Designing a minibinder against ATP synthase subunit delta

The target is ATP synthase subunit delta: MKLDKYTVGKRYGKALFELAVEKNQAEAIYQELLTLREVYHQVPGIGDILSDDRLEPYEKDSIMEKLVTGFSEMMQNFLRVVYEYRRMYDLLLMIDEYERRYDEHQGLILGSVTTAIPLSKEQHQAMEEKAAQLLGYEQAHLVNLIDPSIVGGVVIEANHQVIDGSIRKQLEHMQQKLLK

The starting binder is: GKPAIEGVLNSIEKGGRITPRDIIYAYFYLKRFVDEDVAEFIANLLYEVYKKGEKGFKKEMKKVLKIYREAMKLAEDGKLTVEDLKEAKKKVQ

This is the structural model for those sequences.
């Protein structure tokens, strides 16, 4: 049975991040991961090729050698482990997990704000400031998602937390107050 | 650029499901390579896929990929705009 790709991404990304922090290389490794993410998007299928058991090892090893050239020793060691375990097709998810942890380490949280209609620039910035404040972060960046079915207000989701300021939730709070 | 969007969309399709966190990360990744309004449009297309649940994922994700490909045919000099995406969406729907 294969491990779920998100589980593998979390496990590998977490391990790399913890090692990078321990060695005081968190930012340097993050910059290398951004470069690697770009390689993956400019060369579609490279992760599948490197994970494909039907290709001869020398073919994959040659590509792998080119890929790791120029990266730090920590990054090369990490990539060779991922390659050895045939998980290069999951690399983008590993980078995503590292980035999430790096952003938290820097006091930044990424999330979404769901509204019935698009927010203005000013409203968007106000929502980001409010989210950062409510969640205890220095800064928040939110993508505006549109859902006309929201009766009113906003729903903010960040780091597995949901702040539901919709009219539905407000009515629930008012109902609770009336019962007391 | 354009390879970034295709890569993200193909990765999500191969995964077979989508979560709100996938949408958030896709947006913040894509805005590094394309205009913010383009990244936001793509995120909202993915949000529609999410709202359709696991039963609707395959069909709706194929629609998103088709919208992207049609929009790329409209893009001048390879630069994708929100207008290209809006026009492509009308054509696919």
């Amino acid at each position: 049975m294969k491990l779920d790709k998100y589980t593998v991404g979390k496990r590998y990304g977490k391990a790399l991040f913890e090692l990078a922090v321990e060695k005081n290389q968190a930012e340097a490794i993050y910059q290398e991961l951004l470069t690697l993410r770009e390689v993956y998007h400019q060369v579609p299928g490279i992760g599948d090729i490197l994970s494909d058991d039907r290709l001869e090892p020398y073919e994959k090893d040659s590509i792998m050698e080119k890929l790791v050239t120029g990266f730090s020793e920590m990054m090369q060691n990490f990539l060779r482990v991922v390659y050895e375990y045939r998980r290069m097709y999951d690399l983008l998810l590993m980078i995503d997990e590292y980035e999430r942890r790096y952003d938290e380490h820097q006091g930044l949280i990424l999330g979404s704000v769901t509204t019935a209609i698009p927010l203005s620039k000013e409203q968007h910035q106000a929502m980001e400031e409010k989210a950062a404040q409510l969640l205890g972060y220095e800064q928040a960046h939110l993508v505006n998602l549109i859902d006309p079915s929201i009766v009113g207000g906003v729903v903010i989701e960040a780091n597995h937390q949901v702040i539901d300021g919709s009219i539905r939730k407000q009515l629930e709070h008012m109902q609770q107050k009336l019962l007391k | 650029g354009k390879p970034a969007i295709e890569g993200v969309l193909n990765s999500i399709e191969k995964g077979g499901r989508i979560t709100p966190r996938d949408i958030i990360y896709a947006y913040f990744y894509l805005k590094r390579f394309v205009d913010e309004d383009v990244a936001e449009f793509i995120a909202n297309l993915l949000y529609e896929v999410y709202k359709k649940g696991e039963k609707g994922f395959k069909k709706e994700m194929k629609k998103v990929l088709k919208i992207y490909r049609e929009a790329m045919k409209l893009a001048e000099d390879g630069k994708l705009t929100v207008e290209d995406l809006k026009e492509a969406k009308k054509k696919v729907q």

All structures and binding outcomes here are computed predictions, and none has been measured.

1. In its second helix, the binder's Phe28 rests against the target's Leu110, His141 and Leu142. What follows from changing phenylalanine 28 to arginine? Prediction: the mutant is favored by the calculation and becomes the running best. Arg28 still lies against Leu110, but also forms salt bridges with the target's Glu99 and Asp103 and a hydrogen bond with its Tyr30. Arginine probably suits a site where a nonpolar surface borders acids, since its long stem can cover one while its charged tip reaches the other. These gains apparently outweigh contacts lost elsewhere, to the target's His160 and Leu145.

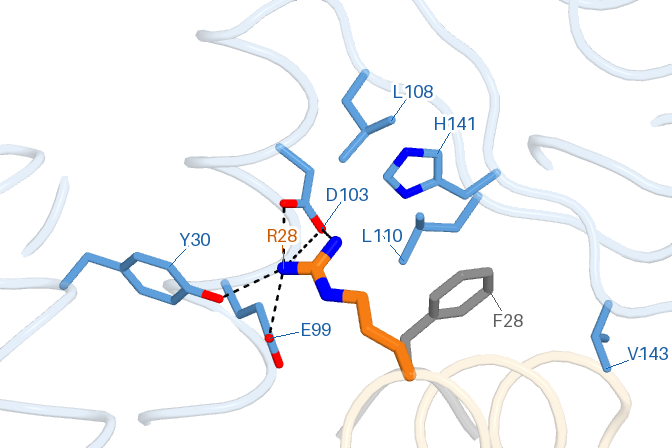
Phenylalanine 28 to arginine near Tyr30, Glu99, Asp103 and Leu110, with the old side chain gray, the new one orange and target residues blue. The close-ups each come from a single predicted structure, whose polar contacts are dashed; a bond that most other predictions lack is treated as absent in the text.

2. Next door, the binder's Tyr27 leans on Val143 in a target strand. How does tyrosine 27 to arginine fare? Prediction: it is strongly disfavored, and no reliable bound arrangement emerges. With no new contacts to inspect, we can only infer that a flexible, charged chain substitutes poorly for a broad ring against valine.

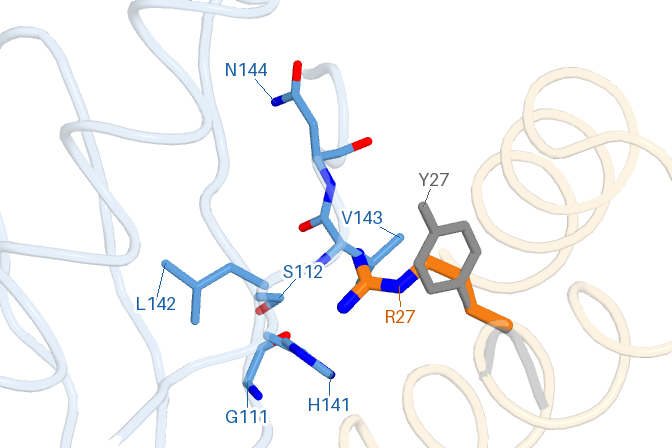
Tyrosine 27 to arginine, overlaid on the earlier design's pose, near the target's Ser112, Leu142 and Val143.

3. Consider three binder replacements together: glycine 7 to serine, arginine 17 to asparagine and tyrosine 27 to leucine. Gly7 and Arg17 only graze the target's His41 and Tyr6, respectively, while Tyr27 covers its Val143. What is their combined effect? Prediction: the mutant scores far below the running best and cannot be placed confidently on the target. Losing the Tyr27 ring is again a suspect, but either companion could contribute.

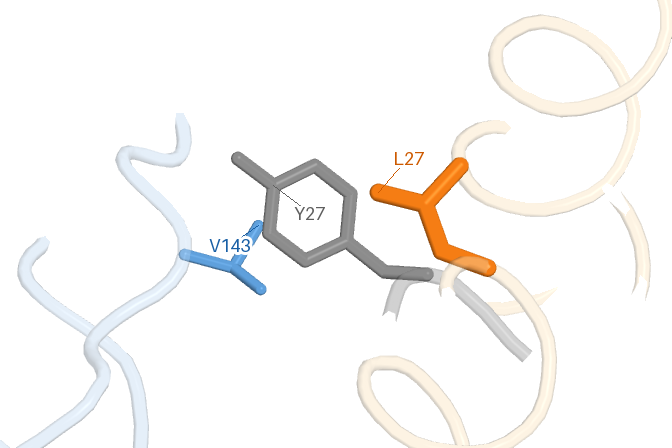
Tyrosine 27 to leucine beside the target's Val143.

4. The binder's Phe33, late in the second helix, lies against the target's Glu38. What happens with phenylalanine 33 to leucine? Prediction: the replacement is tolerated, scoring about level with the running best, and is not kept. Leu33 makes no consistent contact with the target, which suggests that the ring's contact with Glu38 contributes little.

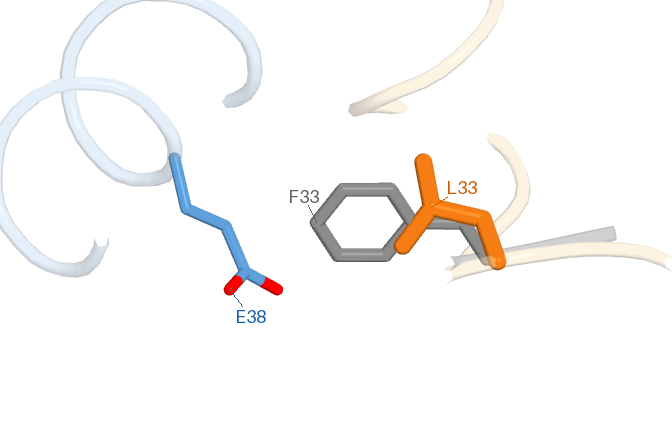
Phenylalanine 33 to leucine beside the target's Glu38.

5. Return to the binder's Tyr27, on the target's Val143. What about tyrosine 27 to glutamine, which is polar but uncharged? Prediction: this is severely damaging, leaving no dependable model of the complex. Charge alone therefore cannot explain the results here. All the mutants at this position lack the aromatic ring, so its size and flat shape probably matter.

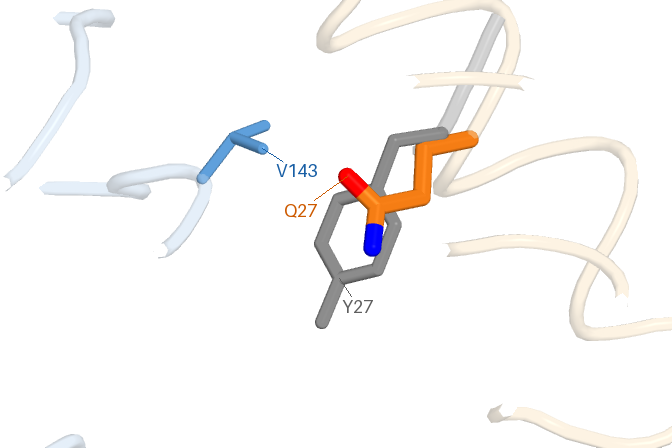
Tyrosine 27 to glutamine beside the target's Val143.

6. At the start of the second helix, the binder's Pro20 just brushes the target's Glu157. What does proline 20 to lysine do? Prediction: the mutant scores above the running best and takes its place. Lys20 forms a salt bridge with Glu157 and lies along the target's Leu145. As at position 28, a long basic side chain seems to serve both an acid and a nonpolar neighbor.

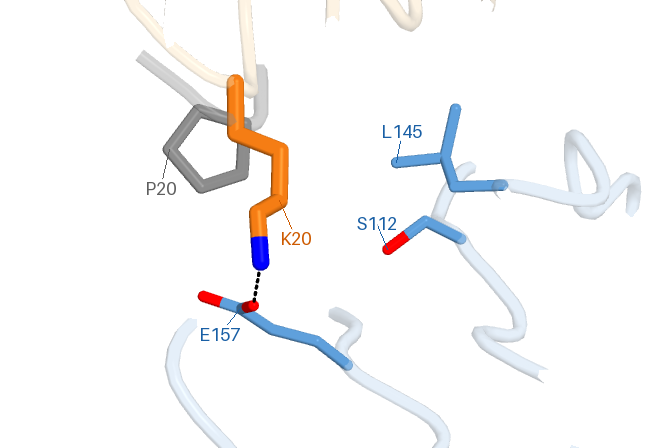
Proline 20 to lysine near the target's Ser112, Leu145 and Glu157.

7. In the third helix, the binder's Glu40 makes glancing contact with the target's His124 and Asn144. How does the calculation treat glutamate 40 to asparagine? Prediction: the score is essentially unchanged, and Glu40 stays. Asn40 hydrogen-bonds to the backbone of Asn144, while the binder's Phe33 loses touch with the target's Glu38. The added bond may do little more than replace one to water.

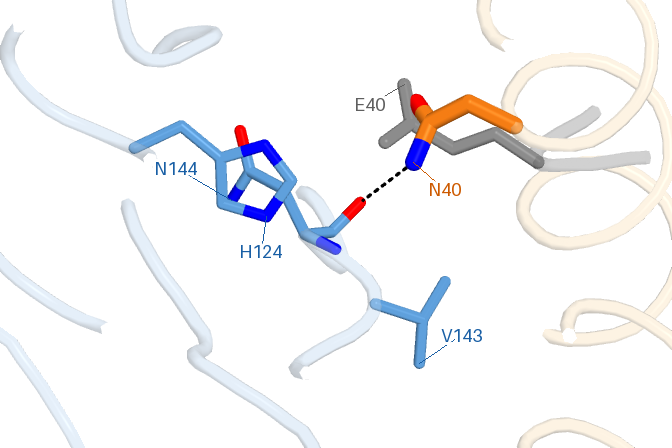
Glutamate 40 to asparagine near the target's His124, Val143 and Asn144.

8. Farther along that helix, the binder's Lys51 now only skims the target's Ile146. Does lysine 51 to tyrosine make a difference? Prediction: the mutant is disfavored by the calculation and set aside. Tyr51 merely grazes the target's Asp147 and Ser149, although the binder's Arg17 gains a hydrogen bond to the target's Tyr6. Lys51 pairs with Asp147 in the starting model, so removing a positive charge near that acid may be the cost.

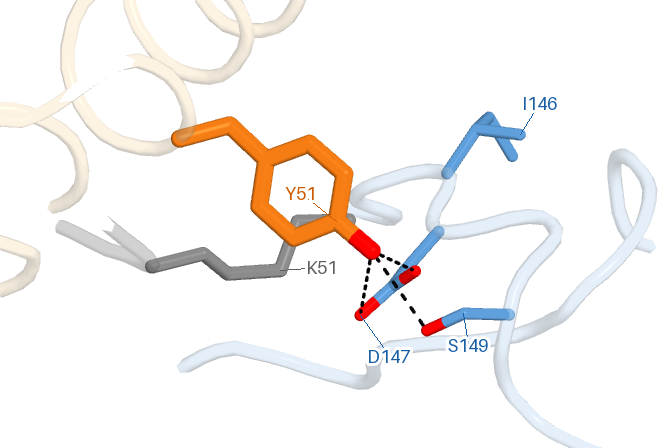
Lysine 51 to tyrosine near the target's Ile146, Asp147 and Ser149.

9. The binder's Tyr47 sits on the target's Leu145 and Ile146. What if we remove its hydroxyl, changing tyrosine 47 to phenylalanine? Prediction: the replacement is tolerated, with no clear gain, and Tyr47 is retained. Phe47 covers the same residues, so the ring appears to supply what matters here.

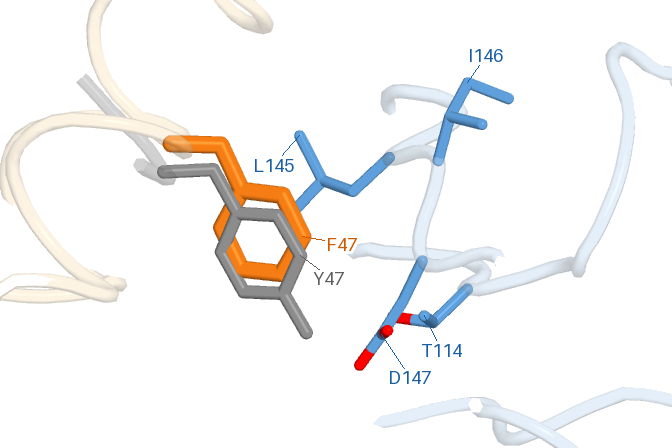
Tyrosine 47 to phenylalanine near the target's Thr114, Leu145, Ile146 and Asp147.

10. Now take valine 8 to methionine, glycine 56 to asparagine and lysine 62 to glutamate. The binder's Val8, in the first helix, hardly reaches the target's His41, while Gly56 and Lys62, in the fourth, have no regular target partner. Where does this mutant land? Prediction: the combination is advantageous, and all three replacements enter the running best. Met8 settles against His41, and the binder's Ala4 meets the target's Glu38. Methionine's longer reach is a plausible cause, but Asn56 and Glu62, still without steady contacts, could act through the binder's fold or charge.

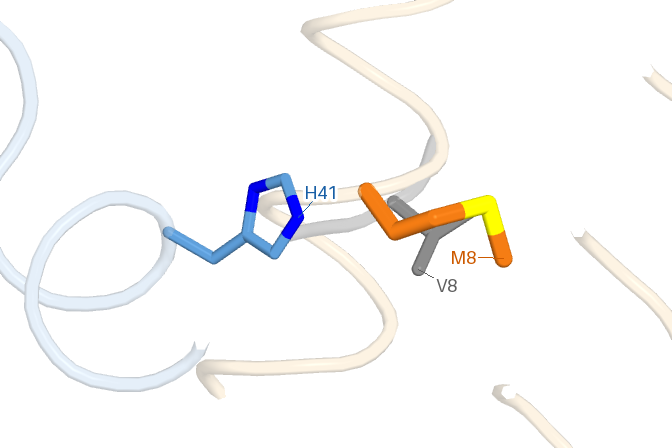
Valine 8 to methionine beside the target's His41.

11. In the binder's second helix, Arg21 currently has no stable partner, Tyr25 rests on the target's Glu99 and Leu110, and Tyr29 on its Arg37 and His41. What comes of arginine 21 to asparagine, tyrosine 25 to lysine and tyrosine 29 to lysine? Prediction: the mutant scores below the running best and is dropped. Asn21 touches the target's His160 and the binder's Glu40 engages the target's Asn144, but Lys25 only brushes the target's Asp96, and Lys29 brings its positive charge close to Arg37. Lost ring packing and charge repulsion are both plausible, and this mutant cannot separate them.

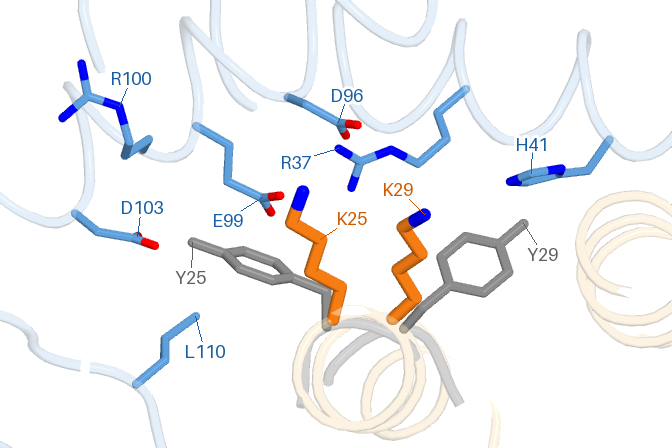
Tyrosine 29 to lysine and tyrosine 25 to lysine near the target's Arg37, His41, Asp96, Glu99 and Leu110.

12. The running best has changed since trial 2, though its Tyr27 still contacts the target's Val143. How does tyrosine 27 to arginine fare in this setting? Prediction: it is again heavily disfavored, with no trustworthy binding pose. The gains elsewhere apparently cannot make up for the missing ring.

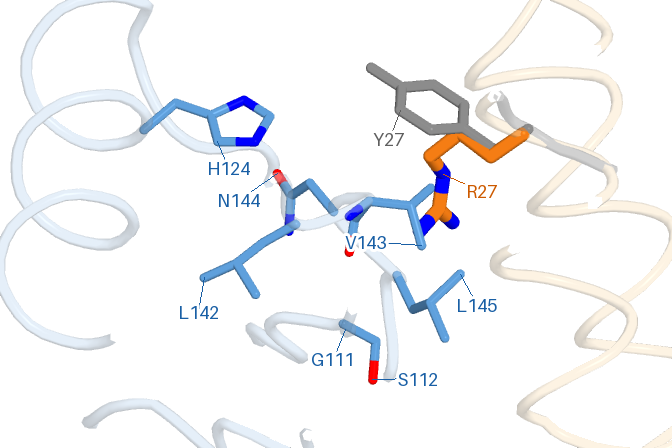
Tyrosine 27 to arginine, overlaid on the earlier design's pose, near the target's Leu142, Val143 and Leu145.

13. The binder's Gly7 lies just within reach of the target's His41. What does glycine 7 to serine do by itself? Prediction: the replacement is damaging and is not adopted. Ser7 touches His41 just as lightly, so the contacts do not explain the loss. This replacement may also have contributed in trial 3.

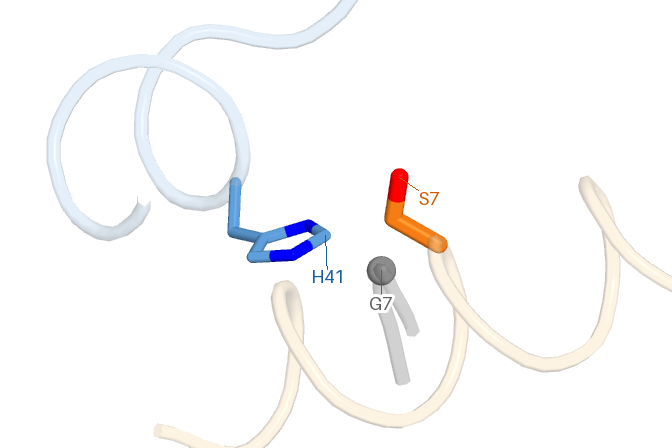
Glycine 7 to serine beside the target's His41.

14. Suppose we combine arginine 21 to leucine, arginine 32 to phenylalanine and asparagine 44 to aspartate. The binder's Arg21 lacks a steady contact, and its Arg32 rests on the target's Leu34. Its Asn44, in the third helix, touches the target's Leu145 and hydrogen-bonds to the backbone of Asn144 and Ile146. What is the result? Prediction: the mutant falls far below the running best, and its placement on the target is uncertain. Aspartate cannot donate a side-chain hydrogen bond as asparagine does, and the mutant also sheds positive charge opposite a partly acidic surface. Either could matter, and no single replacement can be blamed.

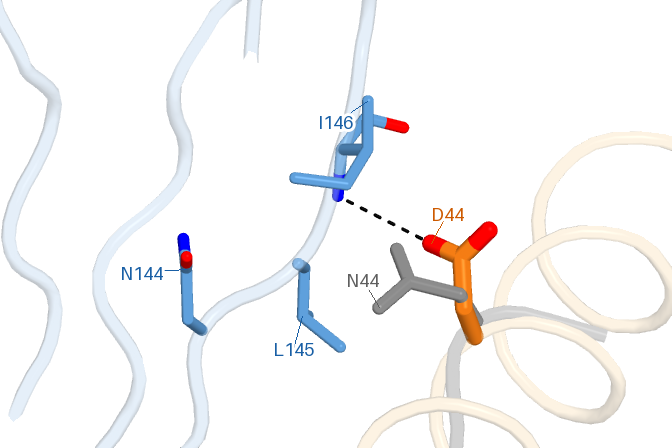
Asparagine 44 to aspartate near the target's Asn144, Leu145 and Ile146.

15. The binder's Phe33 still lies against the target's Glu38. What about phenylalanine 33 to arginine? Prediction: the mutant scores about the same as the running best, so Phe33 remains. Arg33 forms a salt bridge with Glu38. The binder's Arg32 gains bonds to the target's Tyr30 and Glu99 but approaches its like-charged Arg37, and the binder's Ala4 leaves Glu38. With leucine also neutral here, this position seems to have little influence.

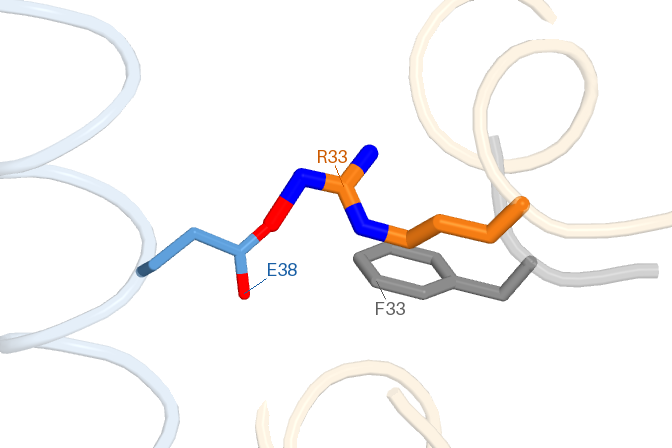
Phenylalanine 33 to arginine beside the target's Glu38.

16. Consider serine 11 to threonine, isoleucine 24 to alanine and asparagine 44 to glutamine. The binder's Ser11 grazes the target's His41, Ile24 covers its Leu110, Gly111 and Ser112, and Asn44 touches its Leu145 while bonding to the neighboring backbone. How do these replacements fare together? Prediction: the calculation favors the mutant, which becomes the running best. Thr11 reaches the target's Leu92, Ala24 still meets Leu110 and Gly111, and Gln44 lies against the target's Ile146 and bonds to its backbone. The binder's Tyr25 and Tyr29 gain hydrogen bonds to the target's Asp103 and His41, respectively, and its Arg32 trades Leu34 for a salt bridge with Glu38. A smaller residue at 24 may let the helix settle differently, but the credit belongs to the set.

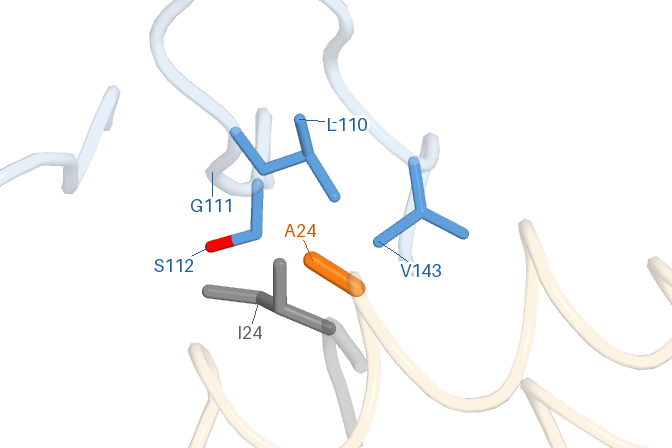
Isoleucine 24 to alanine near the target's Leu110, Gly111, Ser112 and Val143.

That mutant is the best overall, scoring far above the starting binder with a confidently predicted interface. It carries Met8, Thr11, Lys20, Ala24, Arg28, Gln44, Asn56 and Glu62, and its sequence is: GKPAIEGMLNTIEKGGRITKRDIAYAYRYLKRFVDEDVAEFIAQLLYEVYKKGEKNFKKEMEKVLKIYREAMKLAEDGKLTVEDLKEAKKKVQ

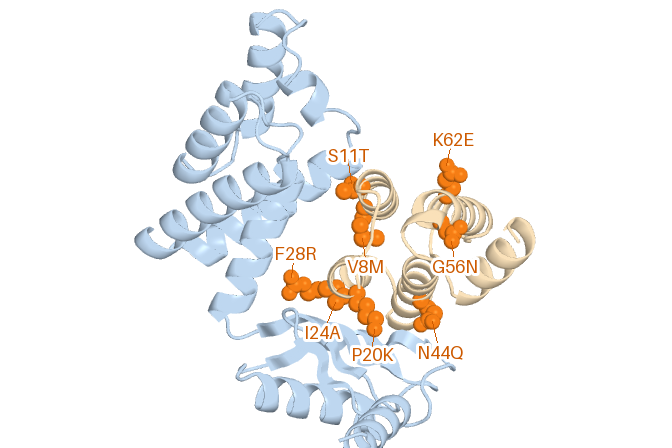
The whole final complex, with the target pale blue, the binder pale orange and side chains that differ from the start as orange spheres.

What, then, does this target want? The predictions favor an interface carried by the binder's second helix, supported by the first and third. The clearest preferences are for tyrosine at 27, against the target's Val143, and for long basic side chains at 28, reaching Glu99 and Asp103, and at 20, reaching Glu157. Lysine at 51, near the target's Asp147, is preferred to tyrosine, while either tested ring serves at 47, over Leu145. Binder positions 33 and 40 appear permissive.

Evidence from combined replacements is weaker. It supports tyrosines at binder positions 25 and 29, methionine at 8, threonine at 11, a small residue at 24 and a neutral amide at 44 that can bond to the target's backbone. The predictions argue against giving up the ring at 27 or putting serine at 7 and, more tentatively, against aspartate at 44 or a lysine at 29 facing the target's Arg37. An added hydrogen bond or salt bridge does not by itself ensure better predicted binding: the single replacements that help pair a charge with nonpolar packing.